The target is a putative pterin-4-alpha-carbinolamine dehydratase.

Target sequence: MSERLSEETRGPLLGPLFANGWAMVDGRDAIAKTFAFDNFVEAMGWMMRVAIWAEKWNHHPEWSNVYGKVAVVLTTHDVDGLSALDAKLARKMDSLC

Starting nanobody, numbered sequentially along its chain: EVQLVESGGGVVQPGRSLRLSCAASGFTIGDAEMSWVRQAPGKGLEWIGDINPGGSTQYNPSLKSLVTISRDDSTNTLYLQMNSLRAEDTAIYYCAKYEDSPYDLSLLWGKGTLVTVSS

The predicted pose of the binder on its target:
């Protein structure tokens, strides 16, 4: 069961993500990043690798793809905000590039 | 049992450098993602930087030019080098280990070491 990030853990868990191109979404407790790839096939391949982990963790991104770009938003609706799973999936997305 | 013990804190003058140590036990530090975090008086926790098992580091952009994280696998010790210290760097400095489990992500904290930057 996911819980909303506490004020104690929020800084340390989100800080590394902000340093790596993630940002808060205005008006939502959510983080966003746009990933850029050389071409559509590379973008689709990355999305499929992410999808394996998203399904394993039962935690799925809000995302869209246009050619080589994938726009991602992560949040946890059950807790109306960010949870550890959002940070965990964000870290996995970064590592799979 | 996993333990993290920070040391090397103390009173230093502005403009000086200081190296903090974090002695790890109960796990191999080179297999873990490790972090330094600090808390200034009356403030929340601020992330300083990380080091991955492969030795890659990343830093809080606001501190990037002032700090360096390193690791000595032979002594199972993590280091934080801080340069050009300022009064606002006064804080308790914590070493942390990421606990990345199948359905959770959290941090295991050390006891902290106090750094006071004062003339």
């Amino acid at each position: 069961m996911s819980e909303r990030l506490s004020e104690e853990t929020r800084g340390p868990l989100l800080g590394p993500l902000f340093a790596n191109g993630w940002a808060m979404v205005d008006g939502r407790d959510a983080i966003a990043k746009t990933f850029a790839f050389d071409n559509f096939v590379e973008a689709m391949g990355w999305m499929m690798r992410v999808a394996i982990w998203a399904e394993k963790w039962n935690h799925h991104p809000e995302w869209s793809n246009v050619y080589g770009k994938v726009a991602v938003v992560l949040t946890t609706h059950d807790v109306d905000g960010l949870s550890a799973l959002d940070a965990k999936l964000a870290r996995k997305m970064d590592s799979l590039c | 049992e996993v333990q993290l013990v920070e040391s090397g804190g103390g009173v230093v003058q502005p403009g000086r450098s200081l190296r903090l140590s974090c002695a790890a036990s109960g796990f191999t530090i080179g297999d873990a993602e490790m972090s330094w975090v600090r808390q200034a008086p009356g403030k929340g926790l601020e992330w300083i930087g990380d080091i991955n098992p492969g030795g890659s580091t990343q830093y809080n952009p606001s501190l990037k030019s002032l700090v360096t994280i390193s690791r000595d696998d032979s002594t199972n010790t993590l280091y934080l080098q801080m340069n050009s210290l300022r009064a606002e760097d006064t804080a308790i400095y914590y070493c942390a280990k990421y606990e990345d489990s199948p359905y959770d992500l959290s941090l295991l904290w050390g006891k902290g070491t106090l750094v006071t930057v004062s003339s």

All structures and binding outcomes here are computed predictions; none has been measured.

Problem. The starting nanobody is the first baseline. Its CDR3 residue Ser101 makes a backbone hydrogen bond to target Lys88. What does the mutation S101D do?

Solution. Predicted affinity is far lower, so Ser101 stays. The variant cannot be placed reliably on the target, leaving the cause unclear. A nearby lysine evidently does not guarantee that an acid will help.

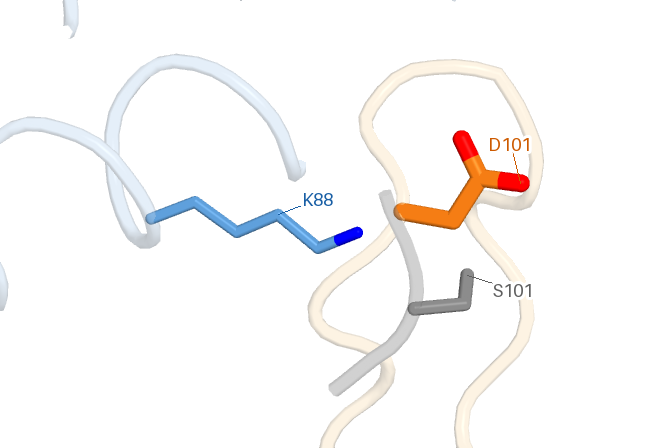
S101D beside target Lys88, with the old side chain gray, the new one orange and target residues blue. Each close-up shows one of several predicted models, with close polar atoms joined by dashes; some don't hold up in repeat predictions, and the text doesn't count them.

Problem. Binder Tyr103, in CDR3, rests against target Trp57. How does Y103W fare?

Solution. The variant has far lower predicted affinity and is dropped. No dependable binding mode emerges; perhaps the larger ring system cannot fit where tyrosine sits.

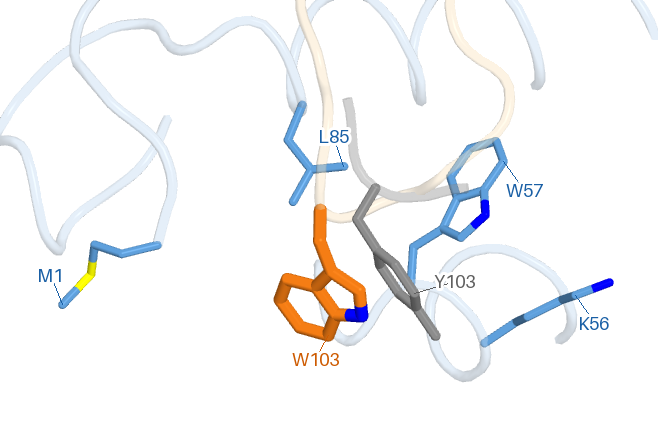
Y103W with target Lys56, Trp57 and Leu85.

Problem. Leu105 of CDR3 nestles among target Leu13, Ala87, Lys88 and Arg91. What follows from L105Y?

Solution. Predicted affinity is lower, and leucine stays. Tyrosine touches the same residues and adds a hydrogen bond to target Arg91, but its long, flat ring probably fits less well than a compact, branched chain.

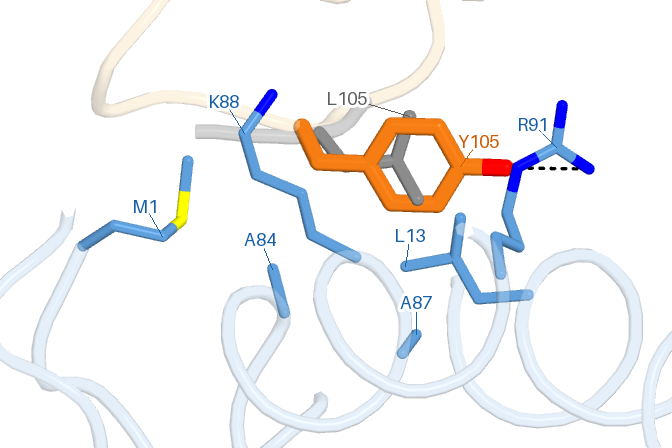
L105Y among target Leu13, Ala87, Lys88 and Arg91.

Problem. Asp104 of CDR3 only grazes target Ala84 and Lys88. What happens with D104S?

Solution. Predicted affinity is higher, and this variant becomes the baseline. Serine merely brushes target Lys88, so contacts do not explain the gain. A small, neutral side chain may be easier to accommodate than a charge without a firm partner.

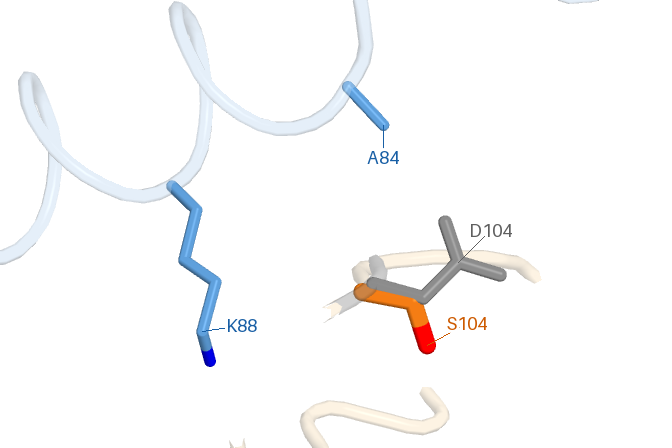
D104S near target Ala84 and Lys88.

Problem. Binder Leu105 lies against target Leu13, Ala87, Lys88 and Arg91. How does L105K compare?

Solution. With lysine, predicted affinity is far lower, and the baseline stands. No convincing complex is predicted. The mutation probably pushes a positive charge into a nonpolar patch flanked by the target's own positive residues.

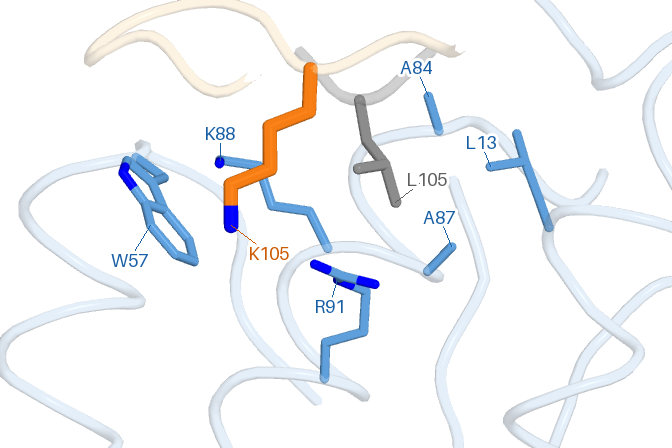
L105K laid onto the earlier design's pose, with target Leu13, Ala87, Lys88 and Arg91.

Problem. Pro102 of CDR3 has a backbone hydrogen bond to target Trp57. What is the effect of P102E?

Solution. This variant has higher predicted affinity, so P102E joins D104S in the baseline. Glutamate keeps the backbone bond, lies against target Lys56 and forms a salt bridge with it. Binder Tyr103 now reaches that lysine too, and binder Ser104 gains a backbone hydrogen bond to target Lys88. Charge pairing likely helps, and removing proline may let the loop settle.

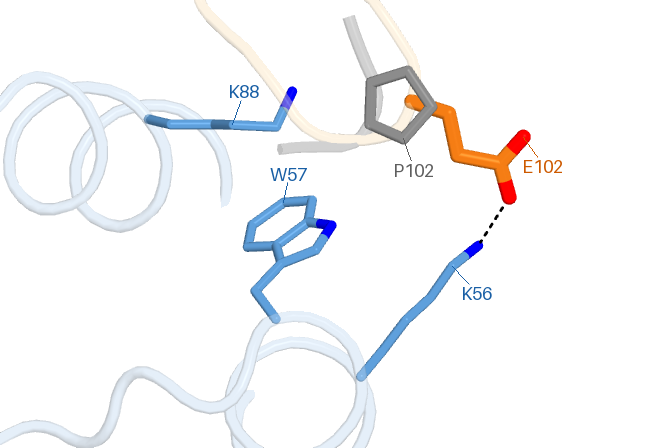
P102E with target Lys56, Trp57 and Lys88.

Problem. Binder Glu102 pairs with target Lys56 and has a backbone bond to target Trp57. What does E102Y do?

Solution. Predicted affinity is lower, so glutamate remains. Tyrosine retains only the backbone bond, and binder Tyr103 also loses target Lys56. This supports the inference that the charge pair matters beyond simply replacing proline.

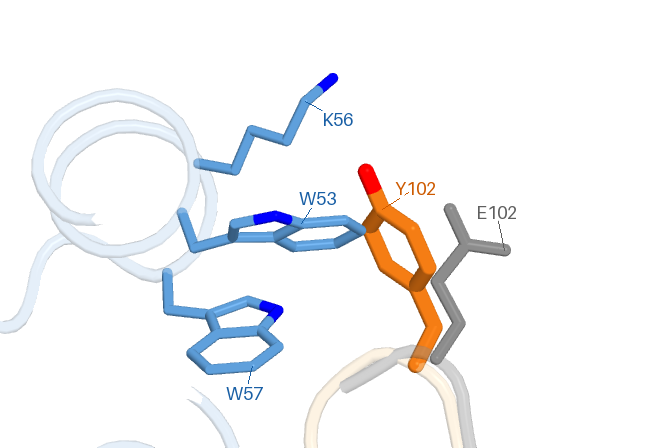
E102Y with target Trp53, Lys56 and Trp57.

Problem. Gln58, in the binder's CDR2, lightly touches target Pro16 and Ala19. How does Q58W fare?

Solution. The mutation gives lower predicted affinity and is set aside. Tryptophan only skims target Pro16. Binder Pro61 gains contact with target Ala19, but target Lys56 loses its salt bridge to binder Glu102 and its packing with binder Tyr103. The bulk may shift the whole nanobody at CDR3's expense.

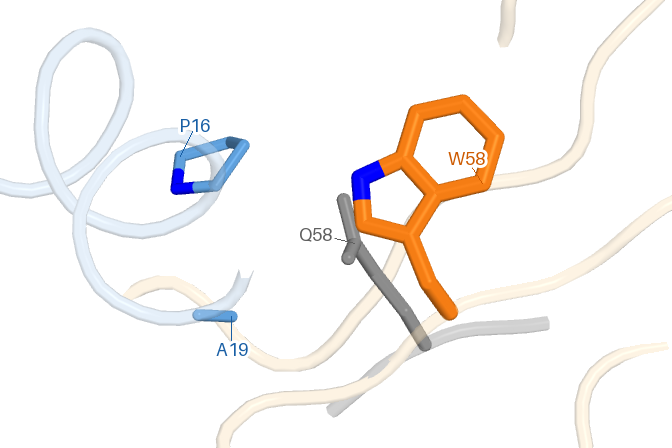
Q58W near target Pro16 and Ala19.

Problem. Binder Ser104 makes a backbone hydrogen bond to target Lys88. What follows from S104F?

Solution. Serine stays, because predicted affinity is lower with phenylalanine. The hydrogen bond gives way to a glancing contact with target Lys88. The ring probably disturbs the loop without finding a surface to cover.

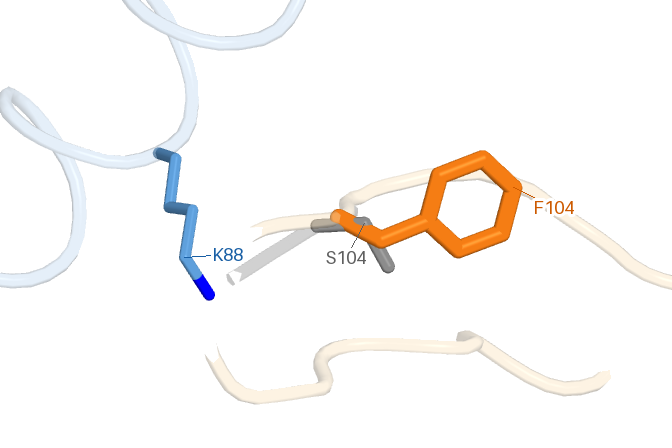
S104F beside target Lys88.

Problem. Binder Leu105 contacts target Leu13, Ala87, Lys88 and Arg91. What happens with L105W?

Solution. Predicted affinity is lower, and leucine is kept. Tryptophan holds the other contacts but loses target Ala87. The salt bridge from binder Asp100 to target Arg91 also goes, as does binder Tyr103's contact with target Lys56. The ring seems too large to seat here.

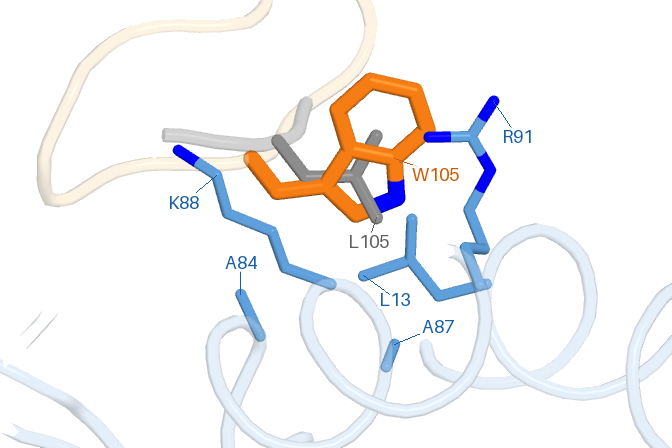
L105W among target Leu13, Ala87, Lys88 and Arg91.

Problem. Binder Tyr103 leans on target Lys56 and Trp57. How does Y103L compare?

Solution. Leucine gives lower predicted affinity and is not adopted. It loses both contacts and just brushes target Leu85, while binder Glu102 stops packing against target Lys56. Hydrophobicity alone seems insufficient without tyrosine's reach and flat face.

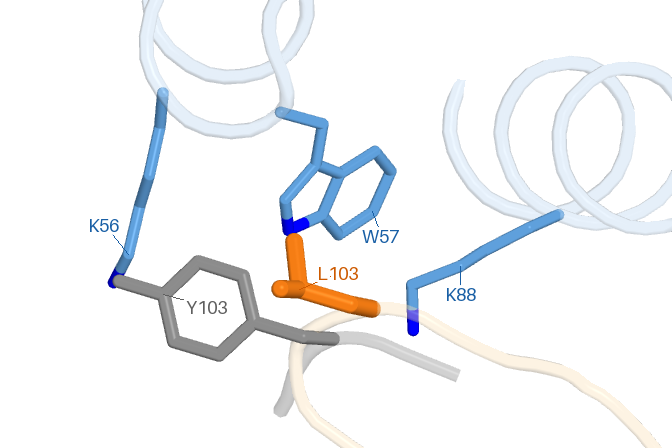
Y103L with target Lys56, Trp57 and Lys88.

Problem. Gly30, in the binder's CDR1, has no lasting contact with the target. What does G30S do?

Solution. Predicted affinity is essentially unchanged, and the baseline keeps glycine. Serine makes no consistent contact either, which likely explains the indifference.

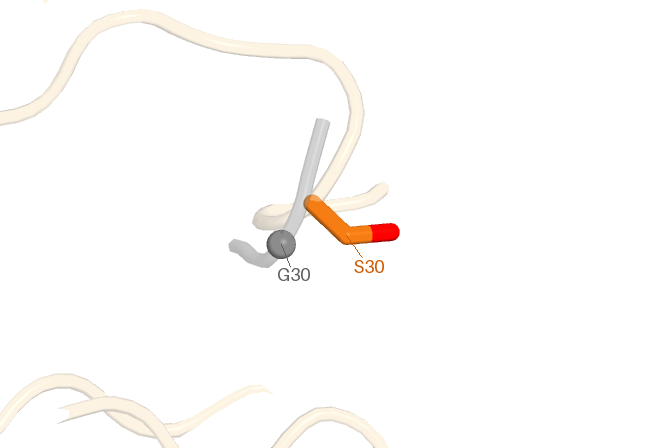
G30S, with no target residue close enough to draw.

Problem. Binder Ser104 meets target Lys88 through a backbone hydrogen bond. What is the effect of S104R?

Solution. Predicted affinity is lower, leaving the baseline as it is. The backbone bond survives, but binder Tyr103 loses target Lys56. A long, positive side chain near target Lys88 may unsettle the loop through bulk or repulsion.

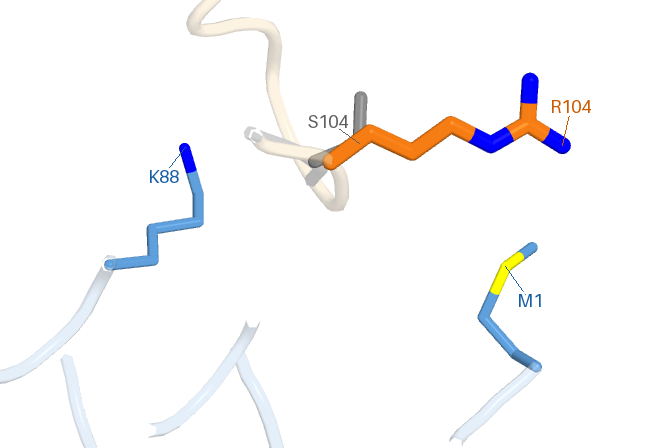
S104R with target Met1 and Lys88.

Problem. Binder Leu105 touches target Leu13 and Ala87, along with the target's positively charged Lys88 and Arg91. How does L105D fare?

Solution. The variant is discarded, with far lower predicted affinity and no reliable placement on the target. Since both charges do badly here, leucine probably uses the hydrocarbon stems of the lysine and arginine, where burying a charge is costly.

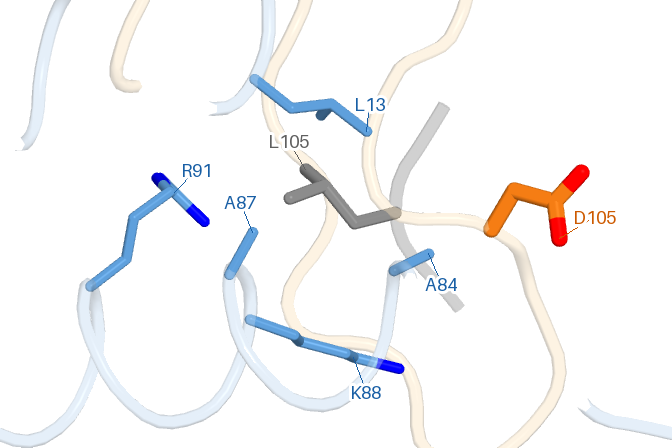
L105D among target Leu13, Ala87, Lys88 and Arg91.

Problem. Tyr98 of CDR3 forms a hydrogen bond with the backbone of target Pro12. What follows from Y98Q?

Solution. Predicted affinity is far lower, so the baseline holds. Glutamine bonds to target Arg91 instead. Target Lys56 loses its salt bridge to binder Glu102 and its contact with binder Tyr103, and binder Ser104 loses its bond to target Lys88. A large ring at position 98 may brace the rest of CDR3.

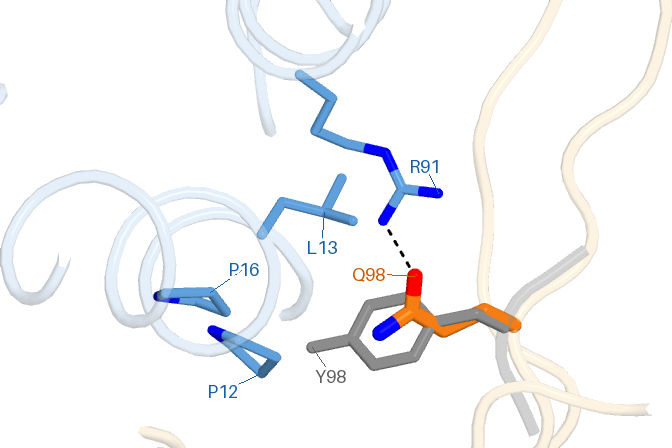
Y98Q with target Pro12, Leu13, Pro16 and Arg91.

Problem. Binder Tyr103 sits against target Lys56 and Trp57. What happens with Y103D?

Solution. Tyrosine is retained, as predicted affinity is lower with aspartate. The acid only grazes target Leu85 and Lys88, and binder Glu102 loses its packing on target Lys56. Like leucine, aspartate probably cannot span the surface that tyrosine covers.

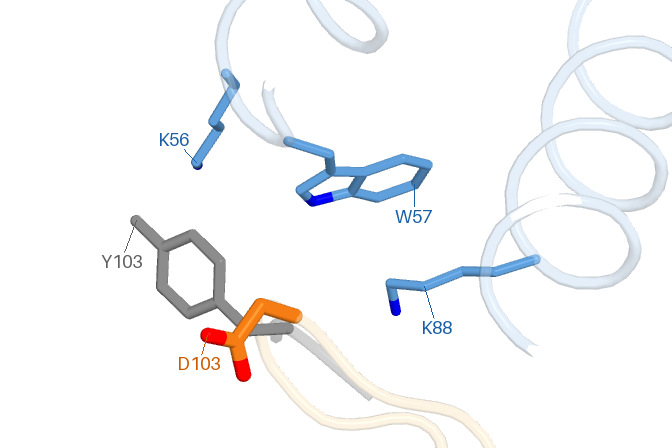
Y103D with target Lys56, Trp57 and Lys88.

Problem. Binder Tyr98 donates a hydrogen bond to the backbone of target Pro12. How does Y98W compare?

Solution. Predicted affinity is higher, and Y98W enters the baseline. Tryptophan trades the hydrogen bond for packing against target Leu13 and Arg91. Together with the glutamine result, this suggests that a broad aromatic surface is worth more here than a polar contact.

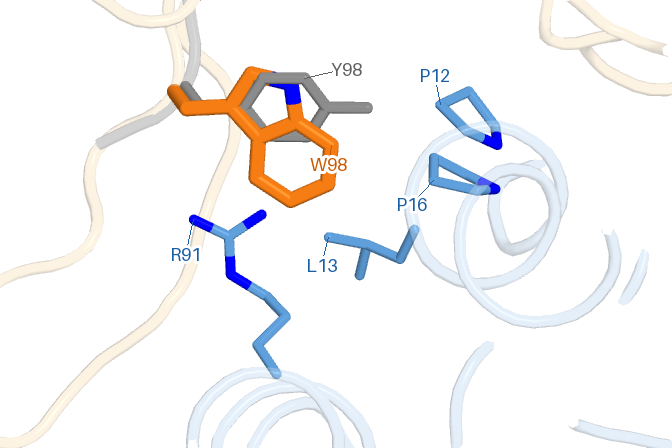
Y98W with target Pro12, Leu13, Pro16 and Arg91.

Problem. Glu33, in the binder's CDR1, forms a salt bridge with target Arg91. What does E33W do?

Solution. The result is lower predicted affinity, so glutamate stays. Tryptophan finds no stable contact, and the likely cost is a charge pair lost with nothing in return.

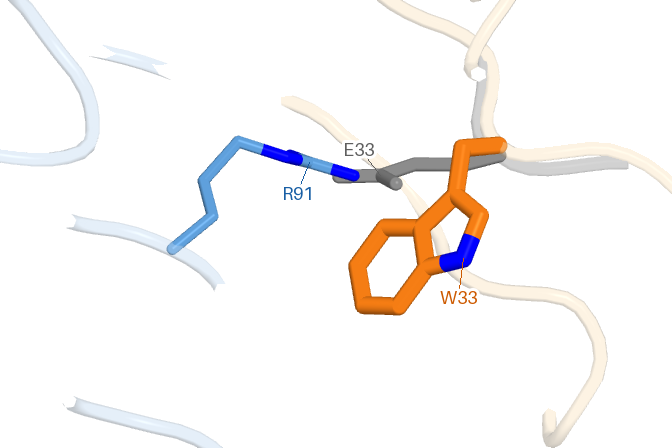
E33W near target Arg91.

Problem. Binder Ser104 holds a backbone hydrogen bond to target Lys88. What is the effect of S104G?

Solution. Predicted affinity is far lower, and serine is kept. Glycine loses the bond and only skims target Ala84, Leu85 and Lys88. Binder Asp100 loses its salt bridge to target Arg91, and binder Glu102 lets go of target Lys56. Glycine's flexibility may loosen the loop, so smallness alone does not seem to be enough.

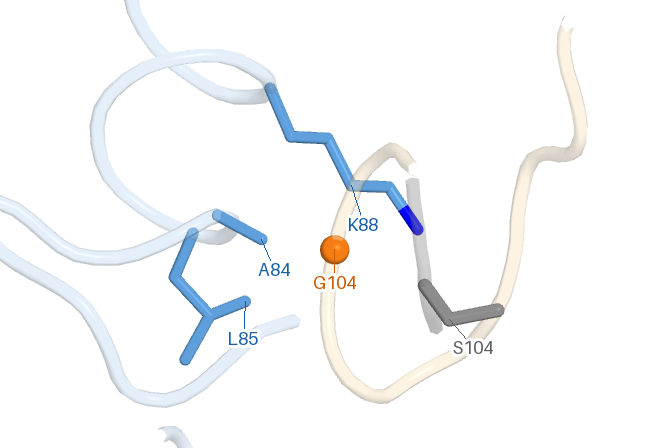
S104G with target Ala84, Leu85 and Lys88.

The best design overall carries Y98W, P102E and D104S. Its predicted affinity is far higher than that of the starting nanobody, and its interface is modelled with confidence.

Final sequence: EVQLVESGGGVVQPGRSLRLSCAASGFTIGDAEMSWVRQAPGKGLEWIGDINPGGSTQYNPSLKSLVTISRDDSTNTLYLQMNSLRAEDTAIYYCAKWEDSEYSLSLLWGKGTLVTVSS

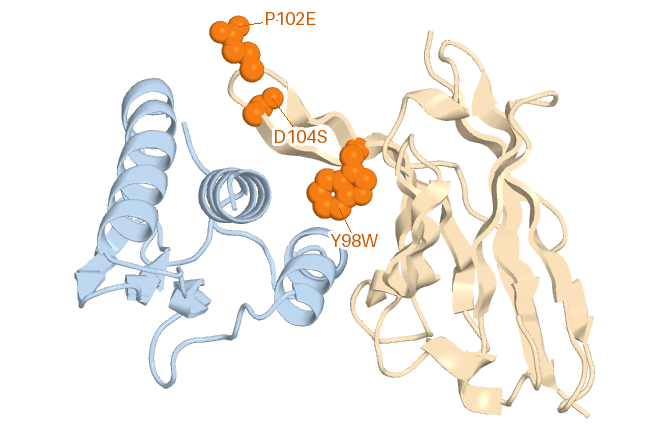
The final complex, with the target pale blue, the binder pale orange and the side chains that differ from the start as orange spheres.

The predictions favor a binder that meets this target's positive residues with well-placed acids: binder Glu33 with target Arg91, binder Asp100 with target Lys88 and Arg91, and binder Glu102 with target Lys56. They also favor close-fitting CDR3 side chains: tryptophan at 98 against target Leu13 and Arg91, tyrosine at 103 against target Lys56 and Trp57, and leucine at 105 among target Leu13, Ala87, Lys88 and Arg91. Serine is the best residue tried at binder positions 101 and 104, both of which make backbone hydrogen bonds to target Lys88. The binder's framework residues Val37, Leu45, Trp47 and Trp109, with CDR3 Leu107, cover the target stretch from Glu8 to Ala19, though no variant tests them.

On the binder, the predictions most strongly disfavor either charge at 105, aspartate at 101, glutamine at 98, tryptophan at 103 and glycine at 104. They also weigh against aromatic rings at 105, bulky residues at 104, tryptophan at 58, leucine or aspartate at 103, and exchanging the acids at 33 and 102 for rings.